# Mutational analysis of a minibinder against elongation factor P hydroxylase

The target was elongation factor P hydroxylase.

Target sequence: MNARFLEKTFHDVFFSAYNTVLKGGFEEPFYLAQDPQGISQIQYRYDYPSSALHEVSHWCVAGPQRRQQDDFGYWYAEDGRSLEQQKEFEKFEVQPQAYECLLHWSCGMRFDVSVDNLALPDYDASPFRNAVLQRALELIENGIPERVLAYATALYVNHYQAPAASLLSHLRECHENYCR

Starting binder sequence: MLYKHVVAVFDQDGEQLARFELSAKAADSTALFNISNRVAAAYYANGDIPLDETVTIAIRAGDDVQRVVFRMEGDEPYGDKLPLTAEELEALR

Co-folded model of the target and the binder:
């Protein structure tokens, strides 16, 4: 998967309506509410496709109040989190990583949850992974929010050259295959 | 470089649902609001608060405190900043 494909697809879907671009080449992620040209930027780490989709997924959770403000994204992995803090962090990550799961599968990328905490070397991510996958299934069956659905549809159509109407059946199949 | 935040979550009846700590790169007023908004969004998304009810997030980083009352407007939580109560100040201790 190529990060330029993700960027082009993002701009095709969102630039006109949200005045927002997806931009790589940064050491750390950042949401810039307004650049010198008045454009919002979702800044992701280097040229990693998974980093791009991770940041888009968090942007899809963000409402209009958050989208009007710069945001460092307090969720990036950092040493020193206690087990209690890690469990609280994961509660905030279920929804955005469920979005990320759907976006990965929409463009043929493999998915696994992000649990990067070096202070907890024996941490079992299975409960968090299960929560994310269950949320992804609930979204597939009960409705995918508008921005996530629009981007997933565009990624799917562009990557698989498939009809938009087959997106949900494709996602169900991916979920069944992951959970086997 | 990381700032500790103390967070307390209350339902619309004033019952404390949680108290926990987070570490983040910023601790200014914008950061406190963005963190609170994300906590509220998670509580709604996870079903911890009914979609037709408000949730209150009280948050502190150092000497800076904030209280935000959220409600769902469409698919997104909207928050209004309001003065902290004595109970909320105690929870942030």
């Amino acid at each position: 998967m190529n990060a330029r494909f993700l960027e082009k697809t993002f701009h095709d879907v969102f630039f006109s309506a949200y005045n927002t671009v997806l931009k790589g080449g940064f050491e750390e992620p950042f949401y810039l509410a307004q650049d010198p040209q008045g454009i919002s930027q979702i800044q992701y780490r280097y040229d990693y496709p998974s980093s791009a989709l991770h940041e888009v997924s968090h942007w899809c959770v963000a409402g209009p109040q958050r989208r009007q403000q710069d945001d460092f994204g307090y969720w990036y992995a950092e040493d020193g989190r206690s087990l209690e803090q890690q469990k609280e962090f994961e509660k905030f990550e279920v929804q955005p990583q469920a979005y990320e799961c759907l976006l990965h599968w929409s463009c043929g990328m493999r998915f696994d949850v992000s649990v990067d905490n070096l202070a907890l070397p024996d941490y079992d991510a299975s409960p968090f992974r299960n929560a994310v996958l269950q949320r992804a299934l609930e979204l597939i069956e009960n409705g995918i929010p508008e921005r996530v659905l629009a981007y997933a549809t565009a990624l799917y159509v562009n990557h698989y050259q498939a009809p938009a109407a087959s997106l949900l059946s494709h996602l169900r199949e991916c979920h069944e295959n992951y959970c086997r | 470089m990381l700032y500790k935040h103390v967070v307390a979550v209350f339902d619309q009846d004033g019952e404390q649902l949680a108290r926990f700590e987070l570490s983040a790169k910023a601790a200014d007023s914008t950061a406190l609001f963005n963190i609170s908004n994300r906590v509220a969004a998670a509580y709604y998304a996870n079903g911890d608060i009914p979609l037709d009810e408000t949730v209150t997030i009280a948050i502190r980083a150092g000497d800076d405190v904030q209280r935000v009352v959220f409600r769902m407007e469409g698919d997104e939580p909207y928050g209004d900043k309001l003065p902290l109560t004595a109970e909320e100040l105690e929870a942030l201790r």

All structures and binding effects described here were predicted computationally, and none was measured.

## Strand 2, helix 1 and the binder's loops

Step 1 paired A24S in the binder's strand 2 with F33N in helix 1, where the original residues lay against target Y74 and Q65, respectively. Following these mutations, the complex showed impaired predicted binding, and the starting design remained the running best. S24 only grazed target W75, while N33 hydrogen-bonded to target Q69. Lost packing may have been responsible, although neither mutation was tested alone.

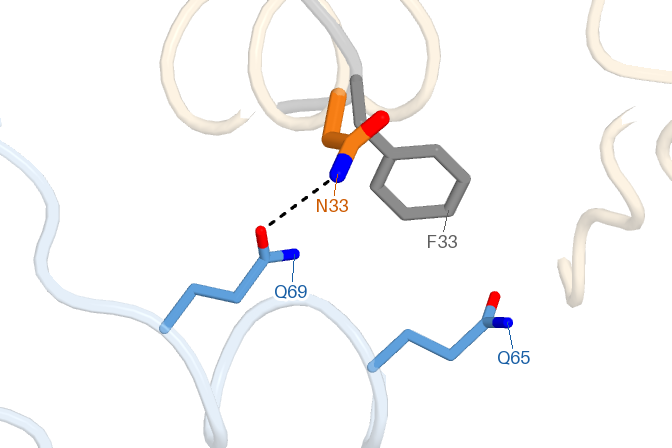
F33N near target Q65 and Q69, with the old side chain gray, the new one orange and target residues blue. Only one of the repeated predictions is pictured each time, with dashes for its possible hydrogen bonds; the description keeps to bonds found in a majority of the models.

Step 2 combined R19Y and F20N in strand 2. Binder R19 had no stable partner, whereas F20 rested on target E88 and F92. With this pair, modelled binding weakened. Y19 remained unengaged, and N20 hydrogen-bonded to target E88 but lost F92, suggesting that a small amide could not replace the nonpolar contact.

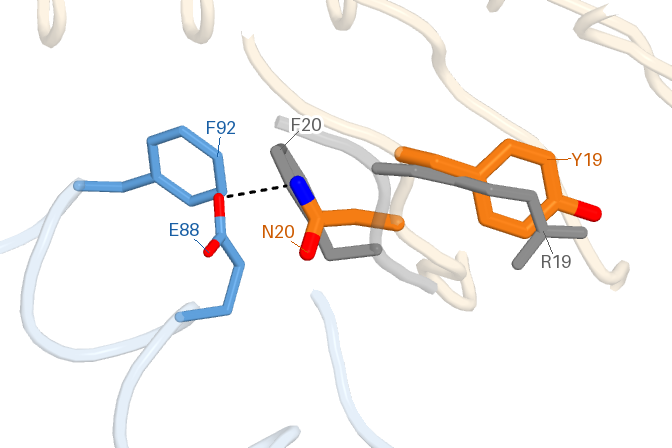
F20N and R19Y with target E88 and F92.

Step 3 introduced L82E at a binder loop position without lasting target contact. The mutation was judged neutral for predicted binding and was not retained. The glutamate also found no partner, which probably explained the tolerance.

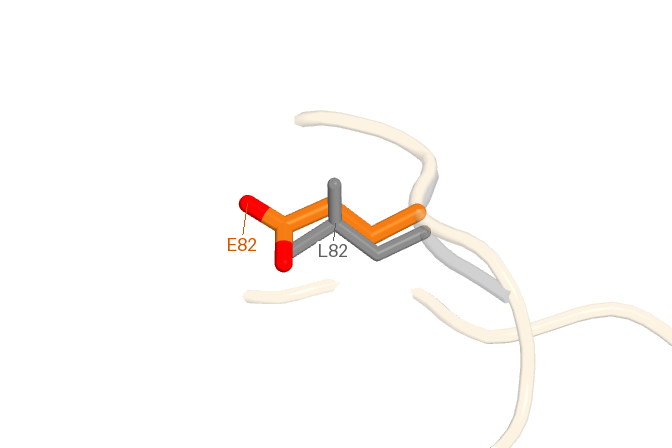
L82E, with no target residue near enough to draw.

Step 4 made V39Y in helix 1, where the valine touched target F92. This variant was predicted to bind less tightly than the running best. The tyrosine still reached F92, so the contacts offered no clear explanation, though its bulk may have fitted poorly.

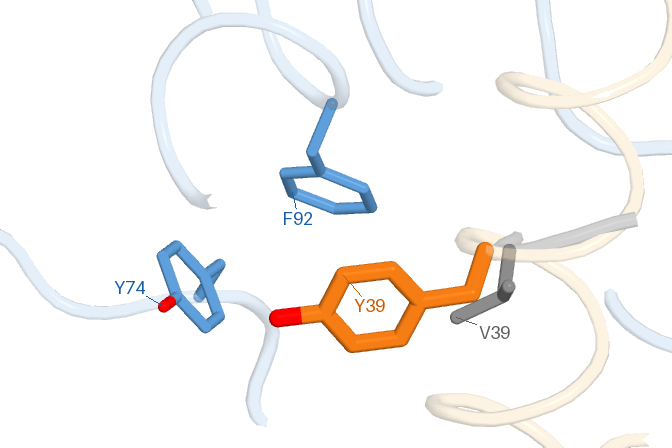
V39Y with target Y74 and F92.

Step 5 joined F20L, at the contact with target E88 and F92, to A45S, where the alanine touched target Q95 and bonded through its backbone to target R135. The binder bearing both performed like the running best in the model and was set aside. Both positions kept their contacts. Unlike asparagine, leucine preserved packing on target F92, suggesting that an aromatic ring was not essential there.

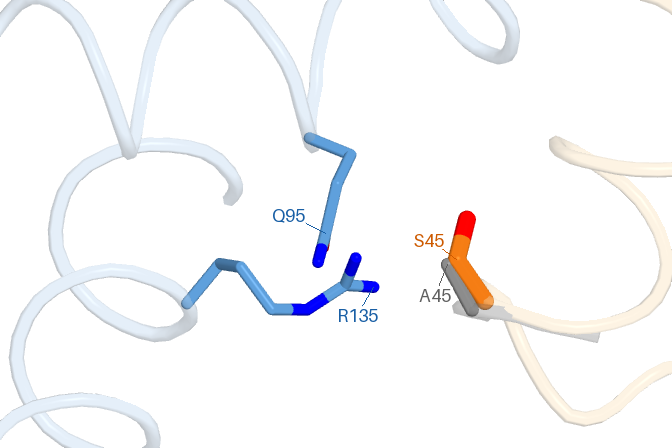
A45S with target Q95 and R135.

Step 6, R38G, removed a helix 1 side chain that hydrogen-bonded to target H58, formed a salt bridge with E93 and lay against R66 and Y74. For predicted binding, the mutation was neutral, and it was not kept. Glycine only brushed target R66 and W75. Relief of the repulsion between binder R38 and target R66 may have offset the lost interactions.

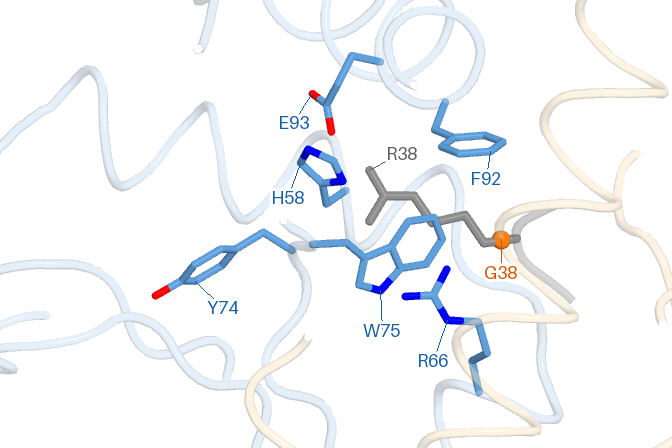
R38G with target H58, R66, Y74, W75, F92 and E93.

Step 7, K25D, reversed the charge of a binder loop residue that paired with target E28 and touched F72. Following the mutation, the complex showed poorer computed binding. The aspartate retained target F72 and hydrogen-bonded to Y74, but these contacts apparently did not compensate for the lost salt bridge.

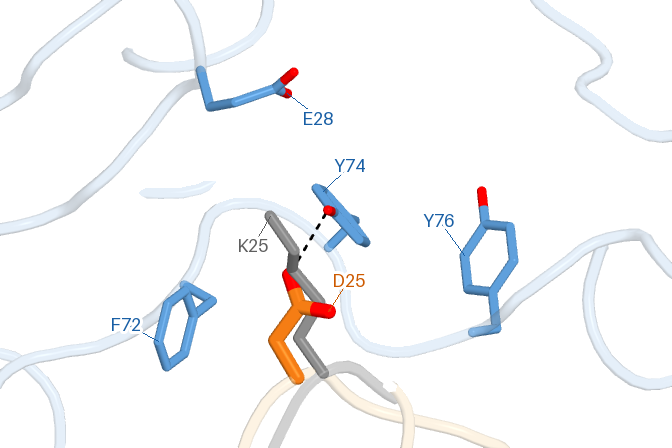
K25D with target E28, F72, Y74 and Y76.

## The surroundings of target Q65, and strand 2 revisited

Step 8 made F33T, replacing the helix 1 ring that rested on target Q65. With threonine, predicted binding weakened. The new residue made no persistent target contact, suggesting that it was too short to take over the ring's packing.

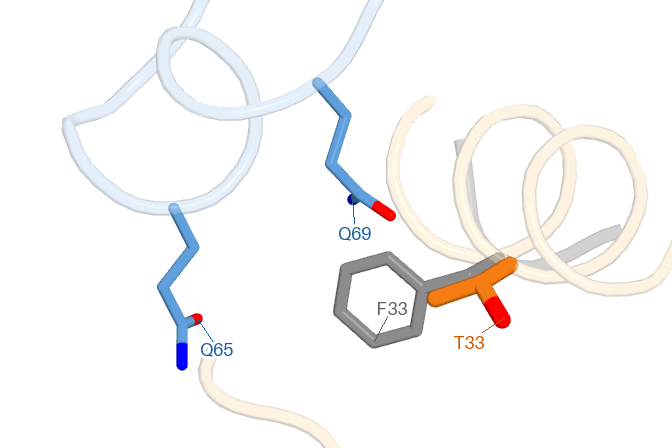
F33T with target Q65 and Q69.

Step 9 introduced G79S in strand 5, where the glycine backbone hydrogen-bonded to target Q65. The mutation counted as a loss for modelled binding. That bond survived, but those from binder N34 to target Q69 and from binder R38 to target H58 disappeared. Accommodating a side chain may have shifted the binder.

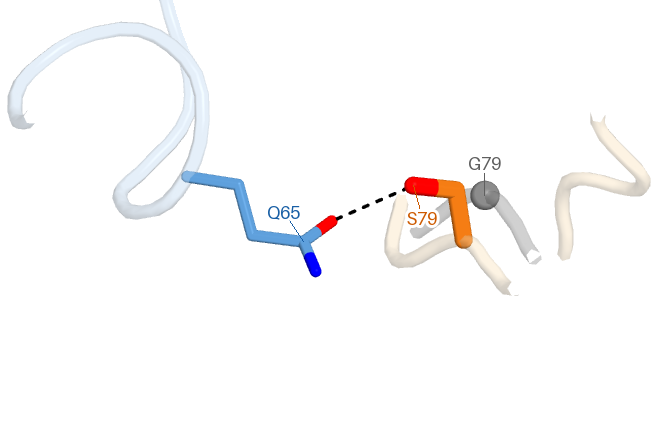
G79S with target Q65.

Step 10 made E21N at a strand 2 residue that only skimmed target Q85. The variant was expected to bind about as tightly as the running best and was not adopted. Asparagine had no stable partner, consistent with a peripheral position.

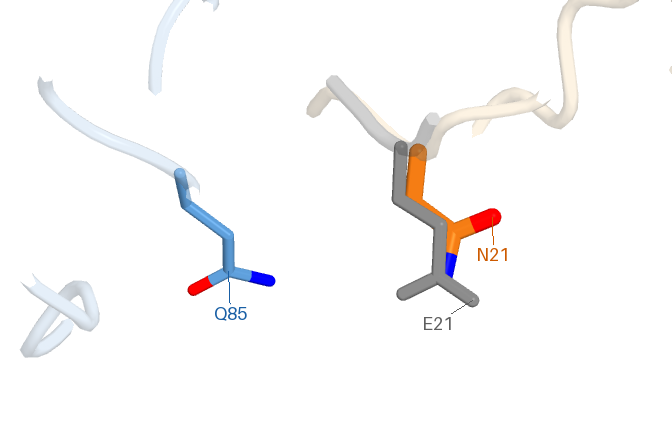
E21N with target Q85.

Step 11 tested G79T, again at the glycine whose backbone bonded to target Q65. The binder bearing it fell far below the running best in predicted binding. This time the backbone bond was lost, leaving T79 without lasting target contact. Branched threonine was plausibly harder to accommodate than serine at a site suited to glycine.

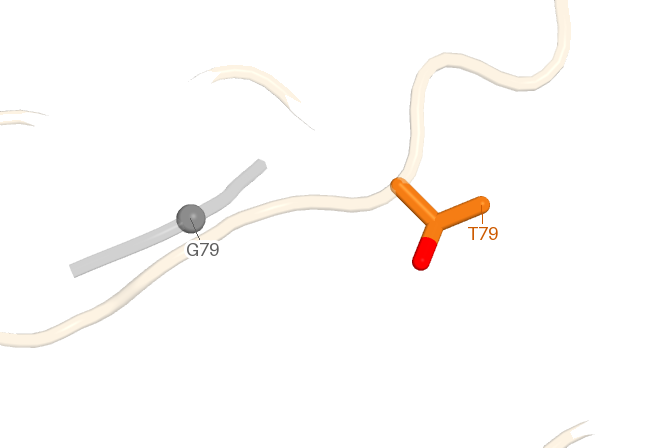
G79T, with the old binder laid onto the new pose and no target residue near enough to draw.

Step 12 combined F20Y, at the contact with target E88 and F92, and Y78F, where the tyrosine lay against target P64 and Q65. For computed binding, the pair was neutral, and neither was kept. Y20 preserved both partners, while F78 held only Q65. Retaining the rings may have mattered more than the placement of their hydroxyls.

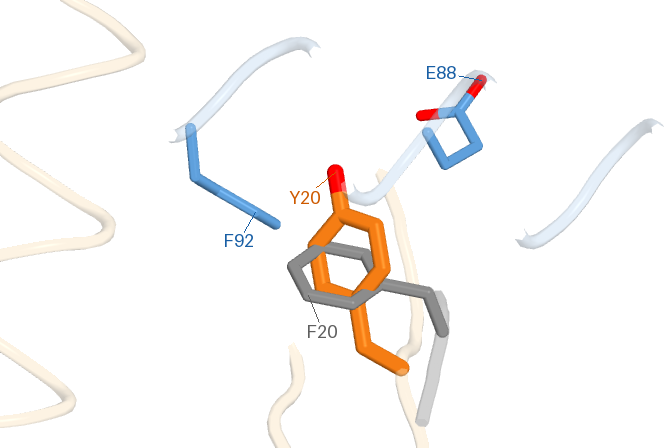
F20Y with target E88 and F92.

Step 13 paired F33Y, at the ring touching target Q65, with R38Q, at the arginine contacting target H58, R66, Y74 and E93. Following these mutations, the complex showed impaired predicted binding. Y33 added a hydrogen bond to target Q65, and Q38 touched target R66 and bonded to W75 but lacked the salt bridge. Since removing the arginine had been tolerated, the tyrosine was a plausible but unproven cause.

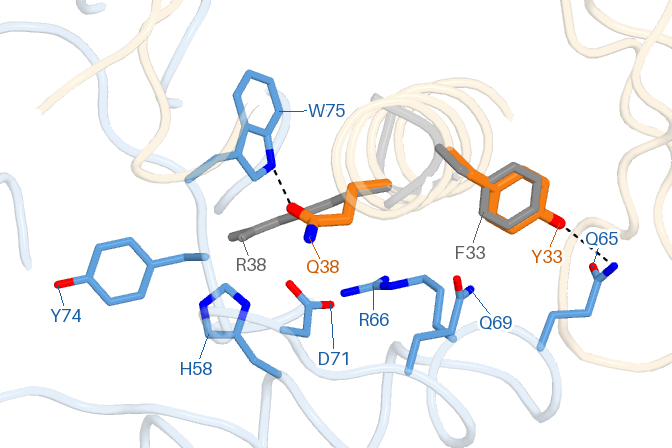
R38Q and F33Y with target H58, Q65, R66, Q69, D71, Y74 and W75.

## The target surface from G63 to E78

Step 14 made P77I in strand 5, where the proline grazed target Q65. With isoleucine, predicted binding improved, and this variant became the running best. I77 lightly touched target G63, P64 and Q65. Elsewhere, binder L2 and S23 engaged target Y76 and binder I35 met target W75, but these contacts had also appeared in variants that brought no gain. Releasing proline's backbone constraint may have helped the strand settle, although the contacts did not establish this.

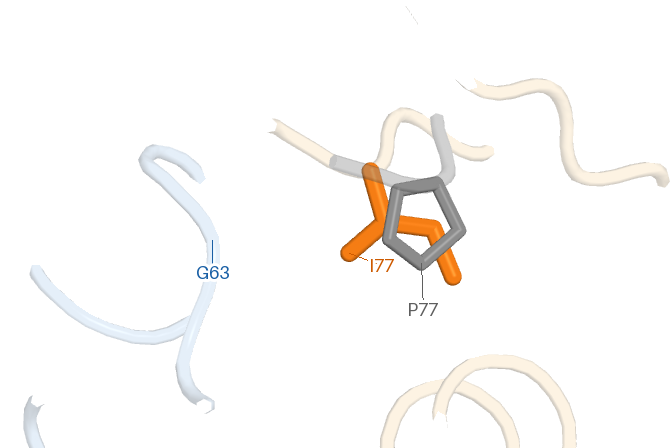
P77I with target G63.

Step 15 added F33Y and N37K to the P77I design, at helix 1 residues resting on target Q65 and R66, respectively. The pair counted as a heavy loss for predicted binding and was discarded. The model could not place the binder reliably, so no new contacts could be assigned. Lysine may have been repelled by target R66, but F33Y had also featured in an earlier loss.

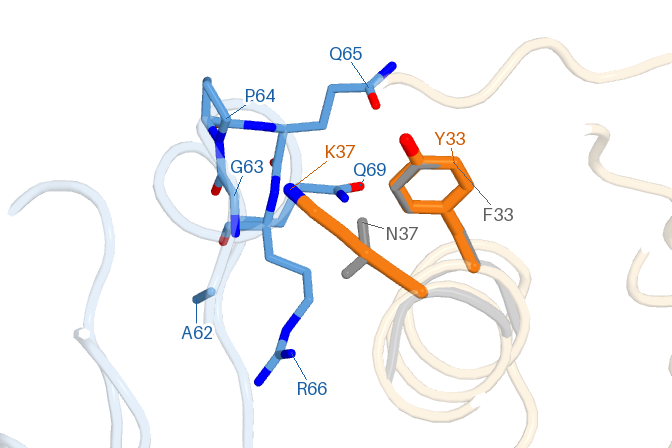
N37K and F33Y laid onto the earlier design's pose, with target A62 to R66 and Q69.

Step 16 introduced S23L and N37E into the P77I design, in which binder S23 shared a backbone hydrogen bond with target Y76 and binder N37 touched target R66. The variant was predicted to bind more tightly than the running best and replaced it. L23 kept the backbone bond and added packing against target Y76 and E78. E37 formed a salt bridge with target R66 and a hydrogen bond to the target's G63 backbone. Added nonpolar surface and complementary charge could both have contributed, but their effects were not separated.

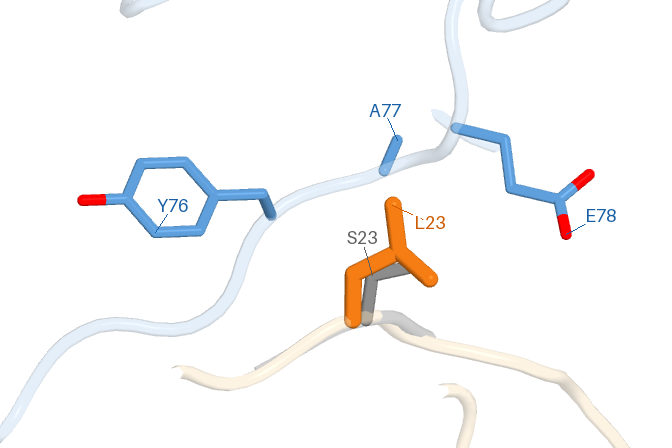
S23L with target Y76, A77 and E78.

## The interface as a whole

The best design carried S23L, N37E and P77I, and its predicted binding was far better than that of the start.

Final binder sequence: MLYKHVVAVFDQDGEQLARFELLAKAADSTALFNISERVAAAYYANGDIPLDETVTIAIRAGDDVQRVVFRMEGDEIYGDKLPLTAEELEALR

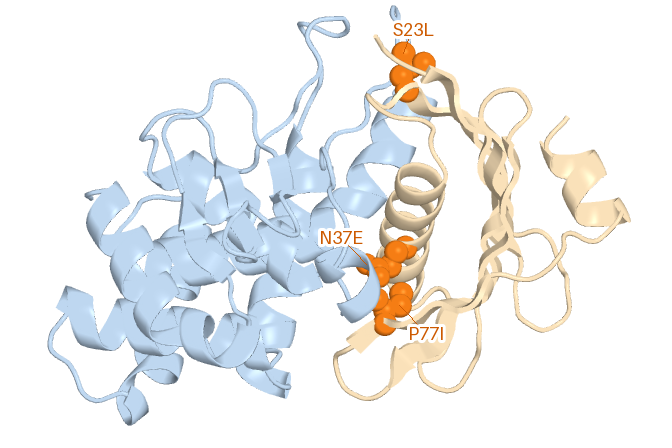
The final complex, with the target pale blue, the binder pale orange and the mutated side chains as orange spheres.

The predictions favored nonpolar packing on the target's aromatic residues: a large hydrophobic side chain at binder position 20 and compact V39 and A42 against target F92, binder L22 and I35 against target W75, and binder L23 against target Y76. Around target Q65, they favored phenylalanine at binder position 33, isoleucine over proline at 77 and glycine at 79.

The preferred design also matched charges, placing binder K25 at target E28, binder E37 at target R66, and binder E76 at target R67 and R147. Binder N34 and N46 supplied hydrogen bonds but were never varied, while positions 21, 38 and 82 each tolerated a single mutation. The predictions argued against serine or threonine at 79, tyrosine at 39, aspartate at 25 and replacement of F33, and, on the weaker evidence of paired mutations, against asparagine at 20 and lysine at 37.